# Editing a minibinder against a DUF86 domain-containing protein

The target was a DUF86 domain-containing protein from a Dehalococcoidia bacterium.

Target sequence: MYNNQRDWRLRLSDIRDSAEKVLRYVQGMDFDTFSQDQRTIDAVIRNFEIIGEAARHVPDEFKSAHSHISWRETTRMRNRLIHGYFGVNVAIVWDTIVNDLPPLLSSIRELVESHPYTTDHN

The site was largely helical and offered basic, acidic and hydrophobic patches to a 92-residue minibinder.

Starting binder sequence: SIRRRIVAIMLRRMKELVKRLGGDVDPFAAVIESSSGNPVDILEDAFDYVMSVVNKSKSKVTDEDFKLLLSFSRAKRFLRRLEDAEDFERLV

Backbone model:
């Protein structure tokens, strides 16, 4: 809803929480360990879908004001996981976790913290 | 510009992969034309289409094809980060 600013803050929190989950799930793993752990791969896939869906619902005006985040790629994050069963396809997933997710999480955390929206006048 | 030339090379290689996998290249061109016109956005849309062809042609996909797909993903990331750096300089 346009006048519901709590909605888009909640969507930012969804992105943050799911990115944190993915990084926690793979903590201490290397690629070889990750690639053999189908349960973790499946959990990552679900969280990539959550991140993409949440990003789709962030208002376009907000996305334009914070264009240092690639909202287009974030919204489409699950597209990197079409197969999930090929070694190289898992490598694309792993590459995303290691190289794309940490900068995204850092930026999203800042946005969540720096938007002190309340019902009170500020 | 060098960025536009890199994008063109990548799109050509993506098209060649689609052809080799037996995919239809007419939708590939249409996806490119419907994109925002920003070169990196065009690559993202083209990559999504390539992945859809890969999904439909799983039995034809080789290890070399997957290495190529990974290289596309990494080049896309590099070009996006370069674009962001240029955007930051314009704001300063």

At the start, acidic residues on binder helix 3 paired with target R72 and R76, while basic residues on helix 4 paired with target E73, D95 and D100. Target I82, F86 and V88 provided nonpolar contacts. All structures and binding effects below were predicted by a model, and experiments might show something different.

Each mutant was made from, and compared with, the best design so far, called the parent. Residues belong to the binder unless marked as the target's.

## 1. K67L

K67, on helix 4, had no lasting contact with the target. With leucine there, computed binding went down sharply, and the mutant could not be placed reliably on the target. The contacts did not explain the loss.

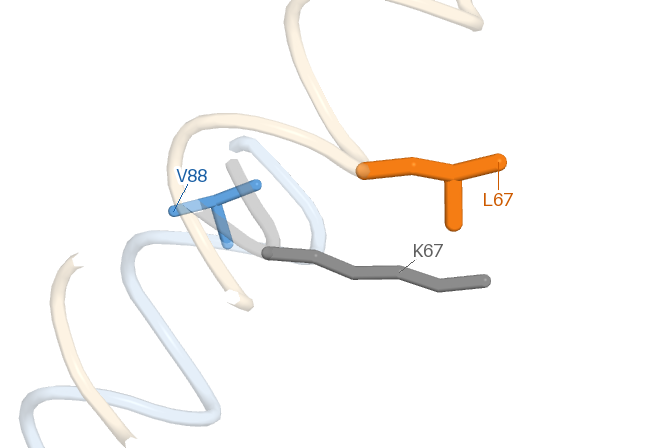
K67L with target V88, showing the old side chain in gray, the new one in orange and the target residue in blue. These views use one predicted model apiece and draw its polar contacts as dashes; the text counts only contacts that most of the models share.

## 2. M51L and R74K

M51 on helix 3 rested against target I82, and R74 on helix 4 formed a salt bridge with target D95. The mutant underperformed in silico and had no well-defined binding mode. Both edits preserved chemical class, so side-chain shape or reach may have mattered at either position.

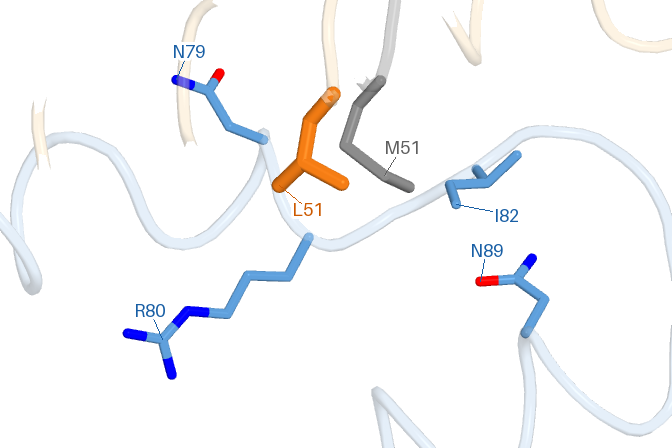
M51L with target N79, R80, I82 and N89.

## 3. D41G, F66Y and K76S

D41 on helix 3 touched target R72. On helix 4, F66 lay against target F86, V88 and N89, while K76 paired with target E73 near the like charge of target R80. Together the edits were expected to hurt, and the modelled complex became uncertain. Glycine may have loosened the helix, or serine may have cost a useful charge pair, but neither effect could be separated from that of the tyrosine.

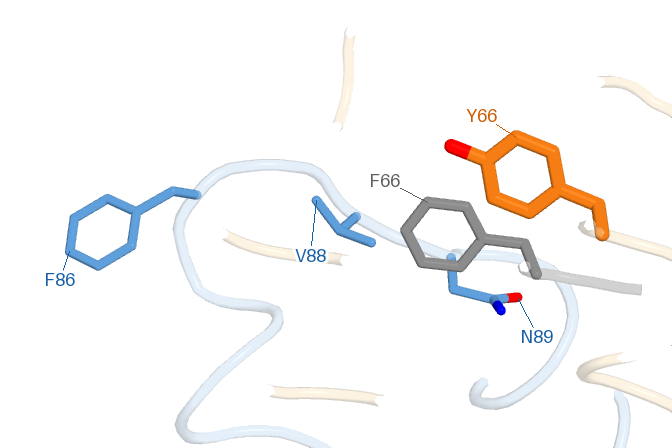
F66Y with target F86, V88 and N89.

## 4. R81K

R81 on helix 4 donated a hydrogen bond to the backbone of target N99. The lysine mutant underperformed by a wide margin in silico, with no dependable placement. Since the positive charge remained, arginine's longer reach or its flat, hydrogen-bonding guanidinium group probably mattered.

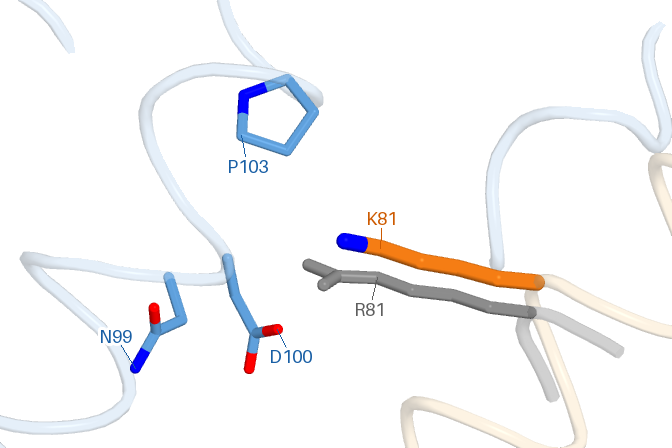
R81K with target N99, D100 and P103.

## 5. N55R, F66E and R80K

N55 on helix 3 touched target I82. On helix 4, F66 contacted target F86, V88 and N89, and R80 formed a salt bridge with target E73. Computed binding went down steeply, and no convincing complex emerged. A carboxylate facing a hydrophobic patch was a plausible cause, although the other edits may have contributed.

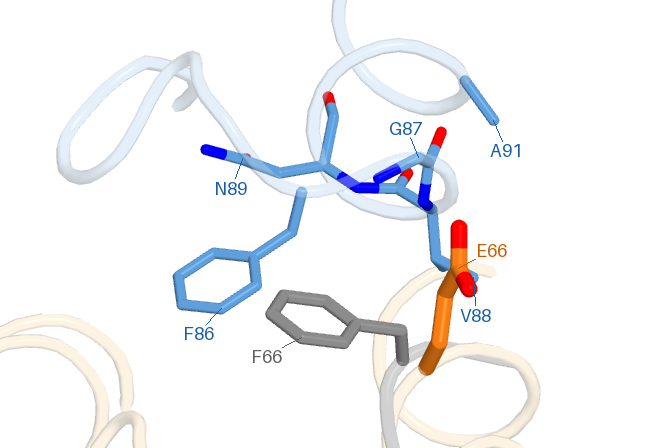
F66E, with the mutant laid onto the parent's pose, beside target F86, G87, V88, N89 and A91.

## 6. F66V and S73R

Both positions lay on helix 4, where F66 sat against target F86, V88 and N89 and S73 only grazed target D95. The mutant far outperformed the starting design in silico and became the parent.

The binder shifted on the target. R73 formed salt bridges with target D95 and D100, hydrogen-bonded to target T96 and leaned on target I92 and D95. The smaller V66 kept contact with target V88, which V54 and V61 now also reached. D48 gained a salt bridge with target R80 and lost its hydrogen bond to target N79, while E44 stopped packing against target E73 and K58 left target H83.

Arginine likely suited the acidic patch because it offered both reach and charge, and valine may have let the binder settle around target V88. Neither edit was tested alone.

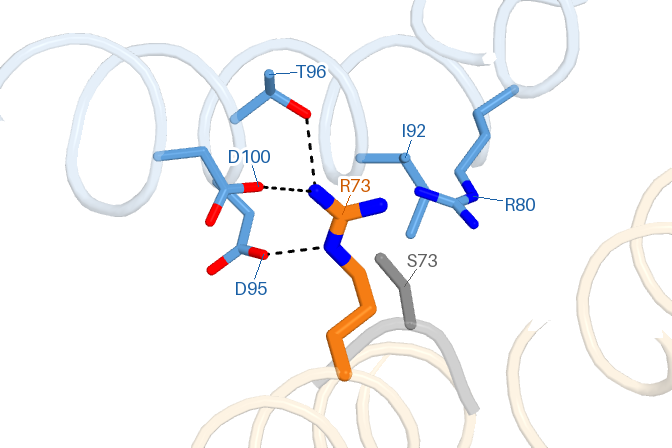
S73R with target R80, I92, D95, T96 and D100.

## 7. K76Y

K76 on helix 4 made a salt bridge with target E73, close to the positive target R80. Tyrosine was expected to hurt. It only brushed those residues, and binder R80 lost a contact with target S70. The lysine's charge pair was apparently worth more than any relief from repulsion, consistent with the earlier mutant containing K76S.

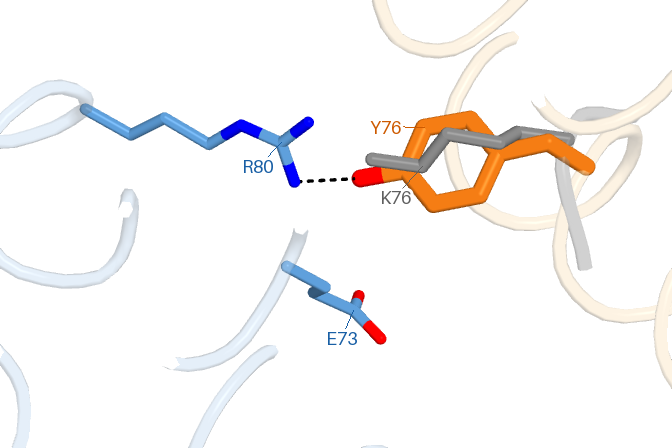
K76Y with target E73 and R80.

## 8. S57F

S57 sat in the loop after helix 3, without persistent target contact. Computed binding stayed about level, and the edit was not kept. Phenylalanine found no steady partner either, which probably explained the result, although E44 regained its packing against target E73.

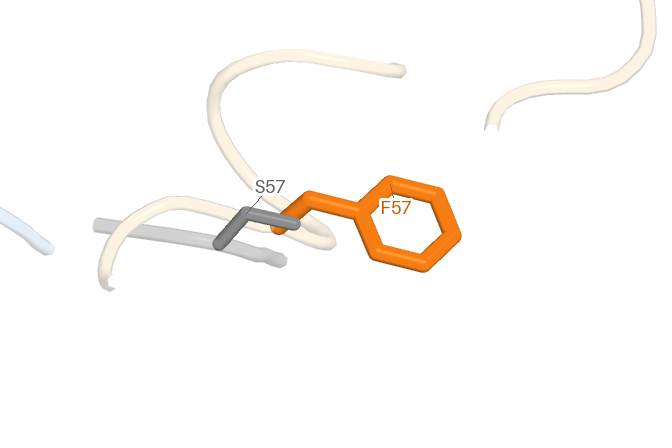
S57F, with no target residue near enough to draw.

## 9. E44Q

E44 on helix 3 touched target R72 and formed a salt bridge with target R80, but also lay near the negative target E73. The mutant roughly matched the parent in silico and was set aside. Q44 retained only the contact with target R72, and K76 no longer sat close to target R80. Removing the charge may have cancelled an attraction and a repulsion of similar value.

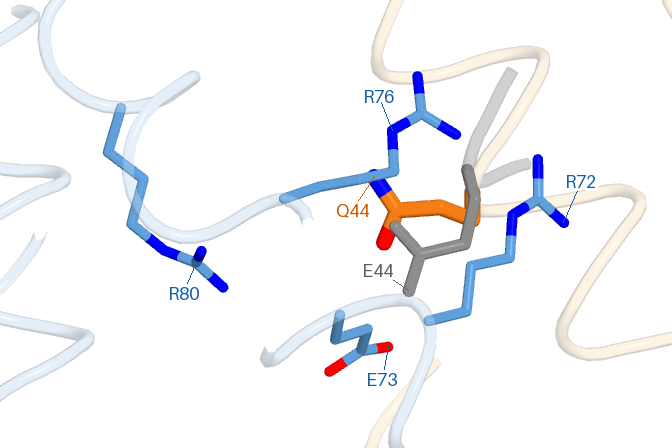
E44Q with target R72, E73, R76 and R80.

## 10. E44L, K58R and D84L

E44 lay among target R72, E73 and R80, loop residue K58 rested on target F86, and D84 on helix 4 had no regular partner. Computed binding went up, and all three edits were carried forward.

L44 nestled against target R72, E73 and R76, R58 stayed on target F86, and L84 reached target H68. Binder R80 exchanged its contact with target S70 for a hydrogen bond to the backbone of target S67, and K76 was no longer near target R80. Long charged side chains have nonpolar stems, which leucine can cover without charge repulsion. Given the neutral E44Q result, added packing seemed a likelier explanation than charge removal at position 44, though each edit's share was unknown.

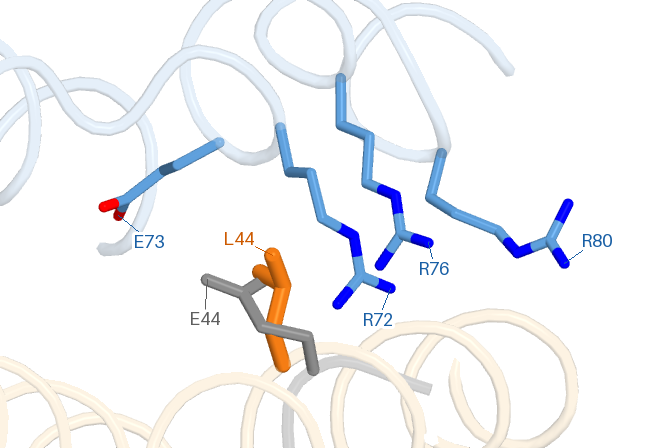
E44L with target R72, E73, R76 and R80.

## 11. V54A and R80N

V54 on helix 3 contacted target F86 and V88, while R80 on helix 4 hydrogen-bonded to the backbone of target S67 and H68. This pair underperformed in silico.

N80 merely skimmed target E73. A54, M51 and N55 now met target I82, and N55 bonded to the backbone of target L81. However, R58 left target F86, and R73 lost its packing against target I92 and D95. The shorter side chains probably could not preserve the parent's fit.

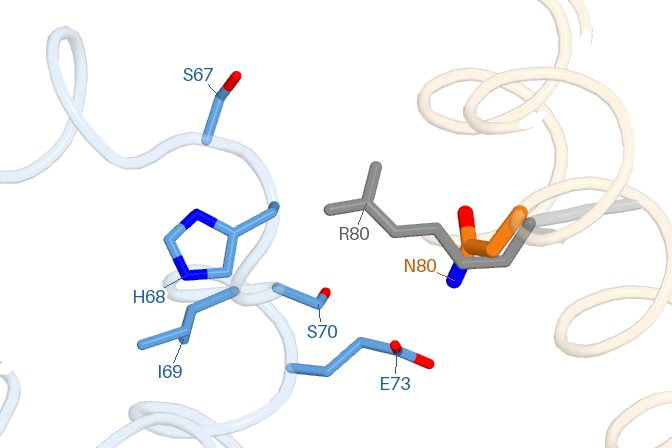
Binder edit R80N with target S67, H68, I69, S70 and E73.

## 12. D45F and N55H

On helix 3, D45 formed salt bridges with target R72 and R76, and N55 hydrogen-bonded to the backbone of target R80. The edits were expected to hurt severely.

Neither new side chain held a target contact, and the binder moved. D41 parted from target R72, V61 from target V88, and L84 from target H68. Losing the carboxylate that faced the target's arginines was a likely cause, though N55H could not be excluded.

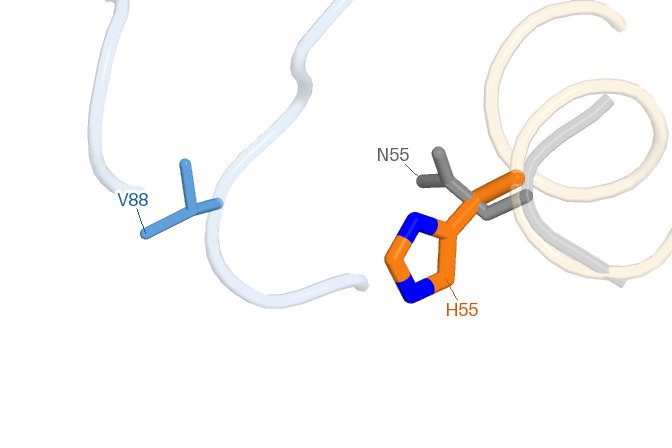
N55H, with the parent laid onto the mutant's pose, beside target V88.

## 13. D48R, S52D and R77T

On helix 3, D48 had a salt bridge with target R76 and a backbone hydrogen bond to target R80, which S52 also touched. R77 on helix 4 paired with target D95 and D100 and lay against target N99. Computed binding went down heavily, leaving no trustworthy arrangement of the complex. D48R put a positive charge opposite a basic patch and R77T removed one opposite an acidic patch, so either could have done the damage.

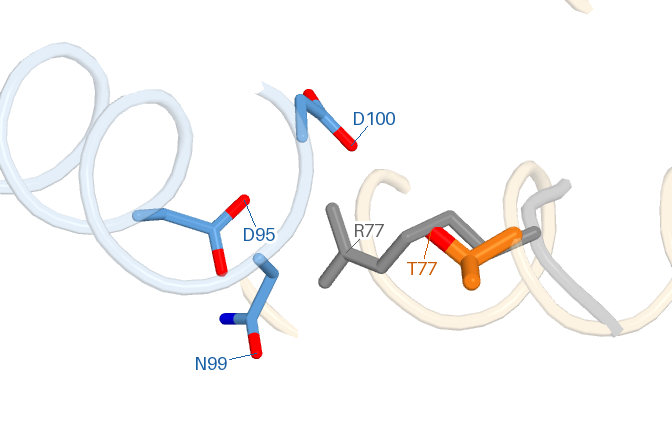
R77T, with the mutant laid onto the parent's pose, beside target D95, N99 and D100.

## 14. L43M

L43 on helix 3 made no sustained contact with the target. The methionine mutant outperformed the parent in silico and replaced it. M43 also stayed off the interface, but N55 gained a hydrogen bond to target N89. The flexible side chain may have adjusted how helix 3 sat, although the contacts gave no direct explanation.

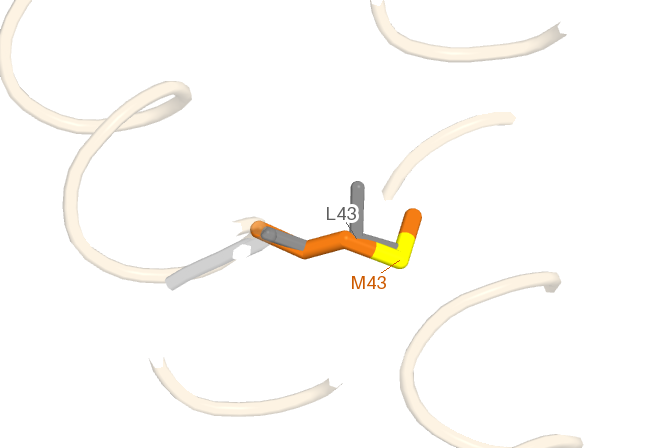
L43M, with no target residue near enough to draw.

## 15. M51Y and S52K

In this parent, M51 on helix 3 lightly touched target V88, N89 and I92, and its neighbour S52 had no stable target contact. Computed binding went down.

Y51 settled against target I92, while K52 found no partner. D48 gained a salt bridge with target R72 and R58 reached target Y85, but D41 lost its packing on target R72. Target R76 also lost both L44 and its salt bridge with D45. The bulkier residues may have displaced helix 3 from the basic patch.

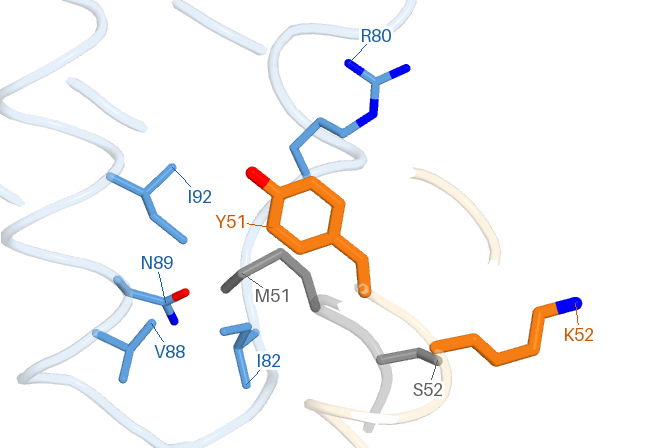
M51Y and S52K with target R80, I82, V88, N89 and I92.

## 16. L68F

L68 on helix 4 had no consistent target contact. Phenylalanine was expected neither to help nor to hurt appreciably, and the parent was retained. F68 likewise stayed clear of the target, suggesting that the position tolerated a larger hydrophobic residue without benefiting from it.

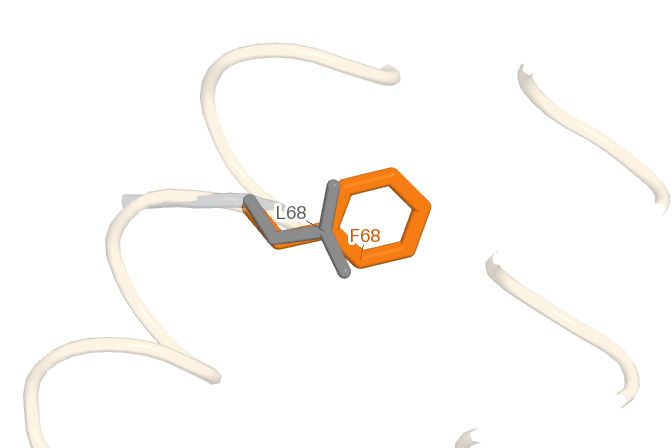
L68F, with no target residue near enough to draw.

## 17. L70Y, R77Q and L84A

Along helix 4, L70 touched target D95, R77 paired with target D95 and D100 while contacting target N99, and L84 rested on target H68. The mutant greatly underperformed in silico, and its position on the target was unresolved. As with R77T, losing the charge opposite the aspartates was a plausible cause, but added bulk at position 70 and reduced packing at position 84 could also have counted.

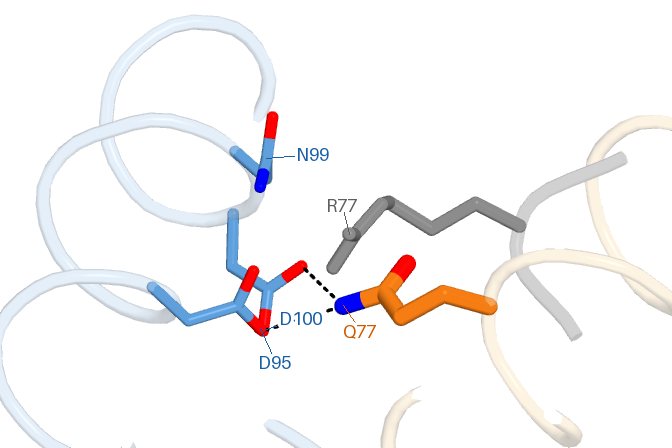
R77Q with target D95, N99 and D100.

## 18. I32V

I32 on helix 2 did not steadily engage the target. Computed binding was essentially unchanged, and the edit was not adopted. V32 made no lasting contact either, so trimming a carbon there probably left the binding face intact.

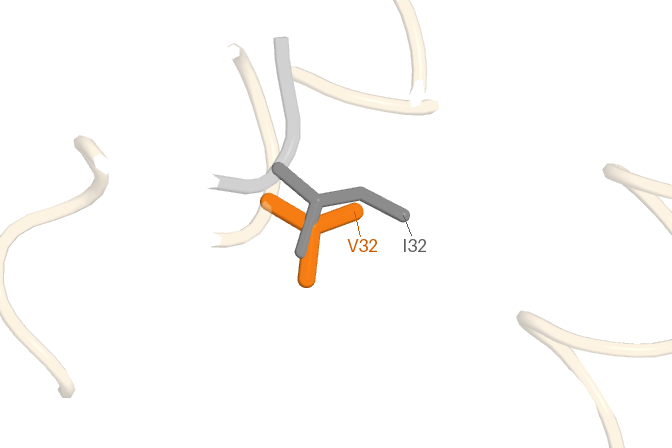
I32V, with no target residue near enough to draw.

## The final design and what the predictions favored

The best design was mutant 14, carrying L43M, E44L, K58R, F66V, S73R and D84L. It far outperformed the starting binder in silico, and its interface was predicted with confidence.

Final binder sequence: SIRRRIVAIMLRRMKELVKRLGGDVDPFAAVIESSSGNPVDIMLDAFDYVMSVVNKSRSKVTDEDVKLLLSFRRAKRFLRRLELAEDFERLV

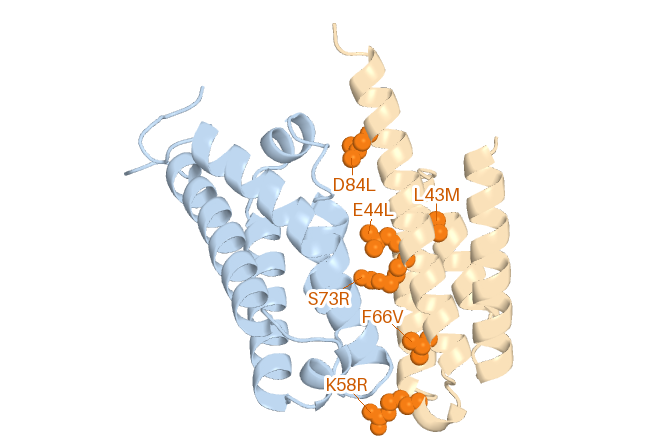
The whole final complex, with the target in pale blue, the binder in pale orange and side chains that differ from the start as orange spheres.

The predictions favored long basic side chains on helix 4. R73 and R77 faced target D95 and D100, K76 paired with target E73, and binder R80 reached the backbone of target S67 and H68. On helix 3 they favored acidic D41, D45 and D48 opposite the patch formed by target R72 and R76, with L44 packed alongside.

Small hydrophobic residues, V54, V61 and V66, surrounded target V88, with N55 hydrogen-bonded to target N89 and R58 against target F86. L70 and L84 added packing on target D95 and H68, respectively. Many of these preferences rested on contacts and combined edits, whereas single edits directly supported M43, K67, K76 and R81, even though the first two had no steady target contact.

For this target, the predictions argued against removing or reversing the charges that face its arginines and aspartates, placing a carboxylate by its hydrophobic patch, shortening positions 54 and 80 together, or enlarging positions 51 and 52 together. They also argued against treating lysine as interchangeable with arginine, most clearly at binder position 81.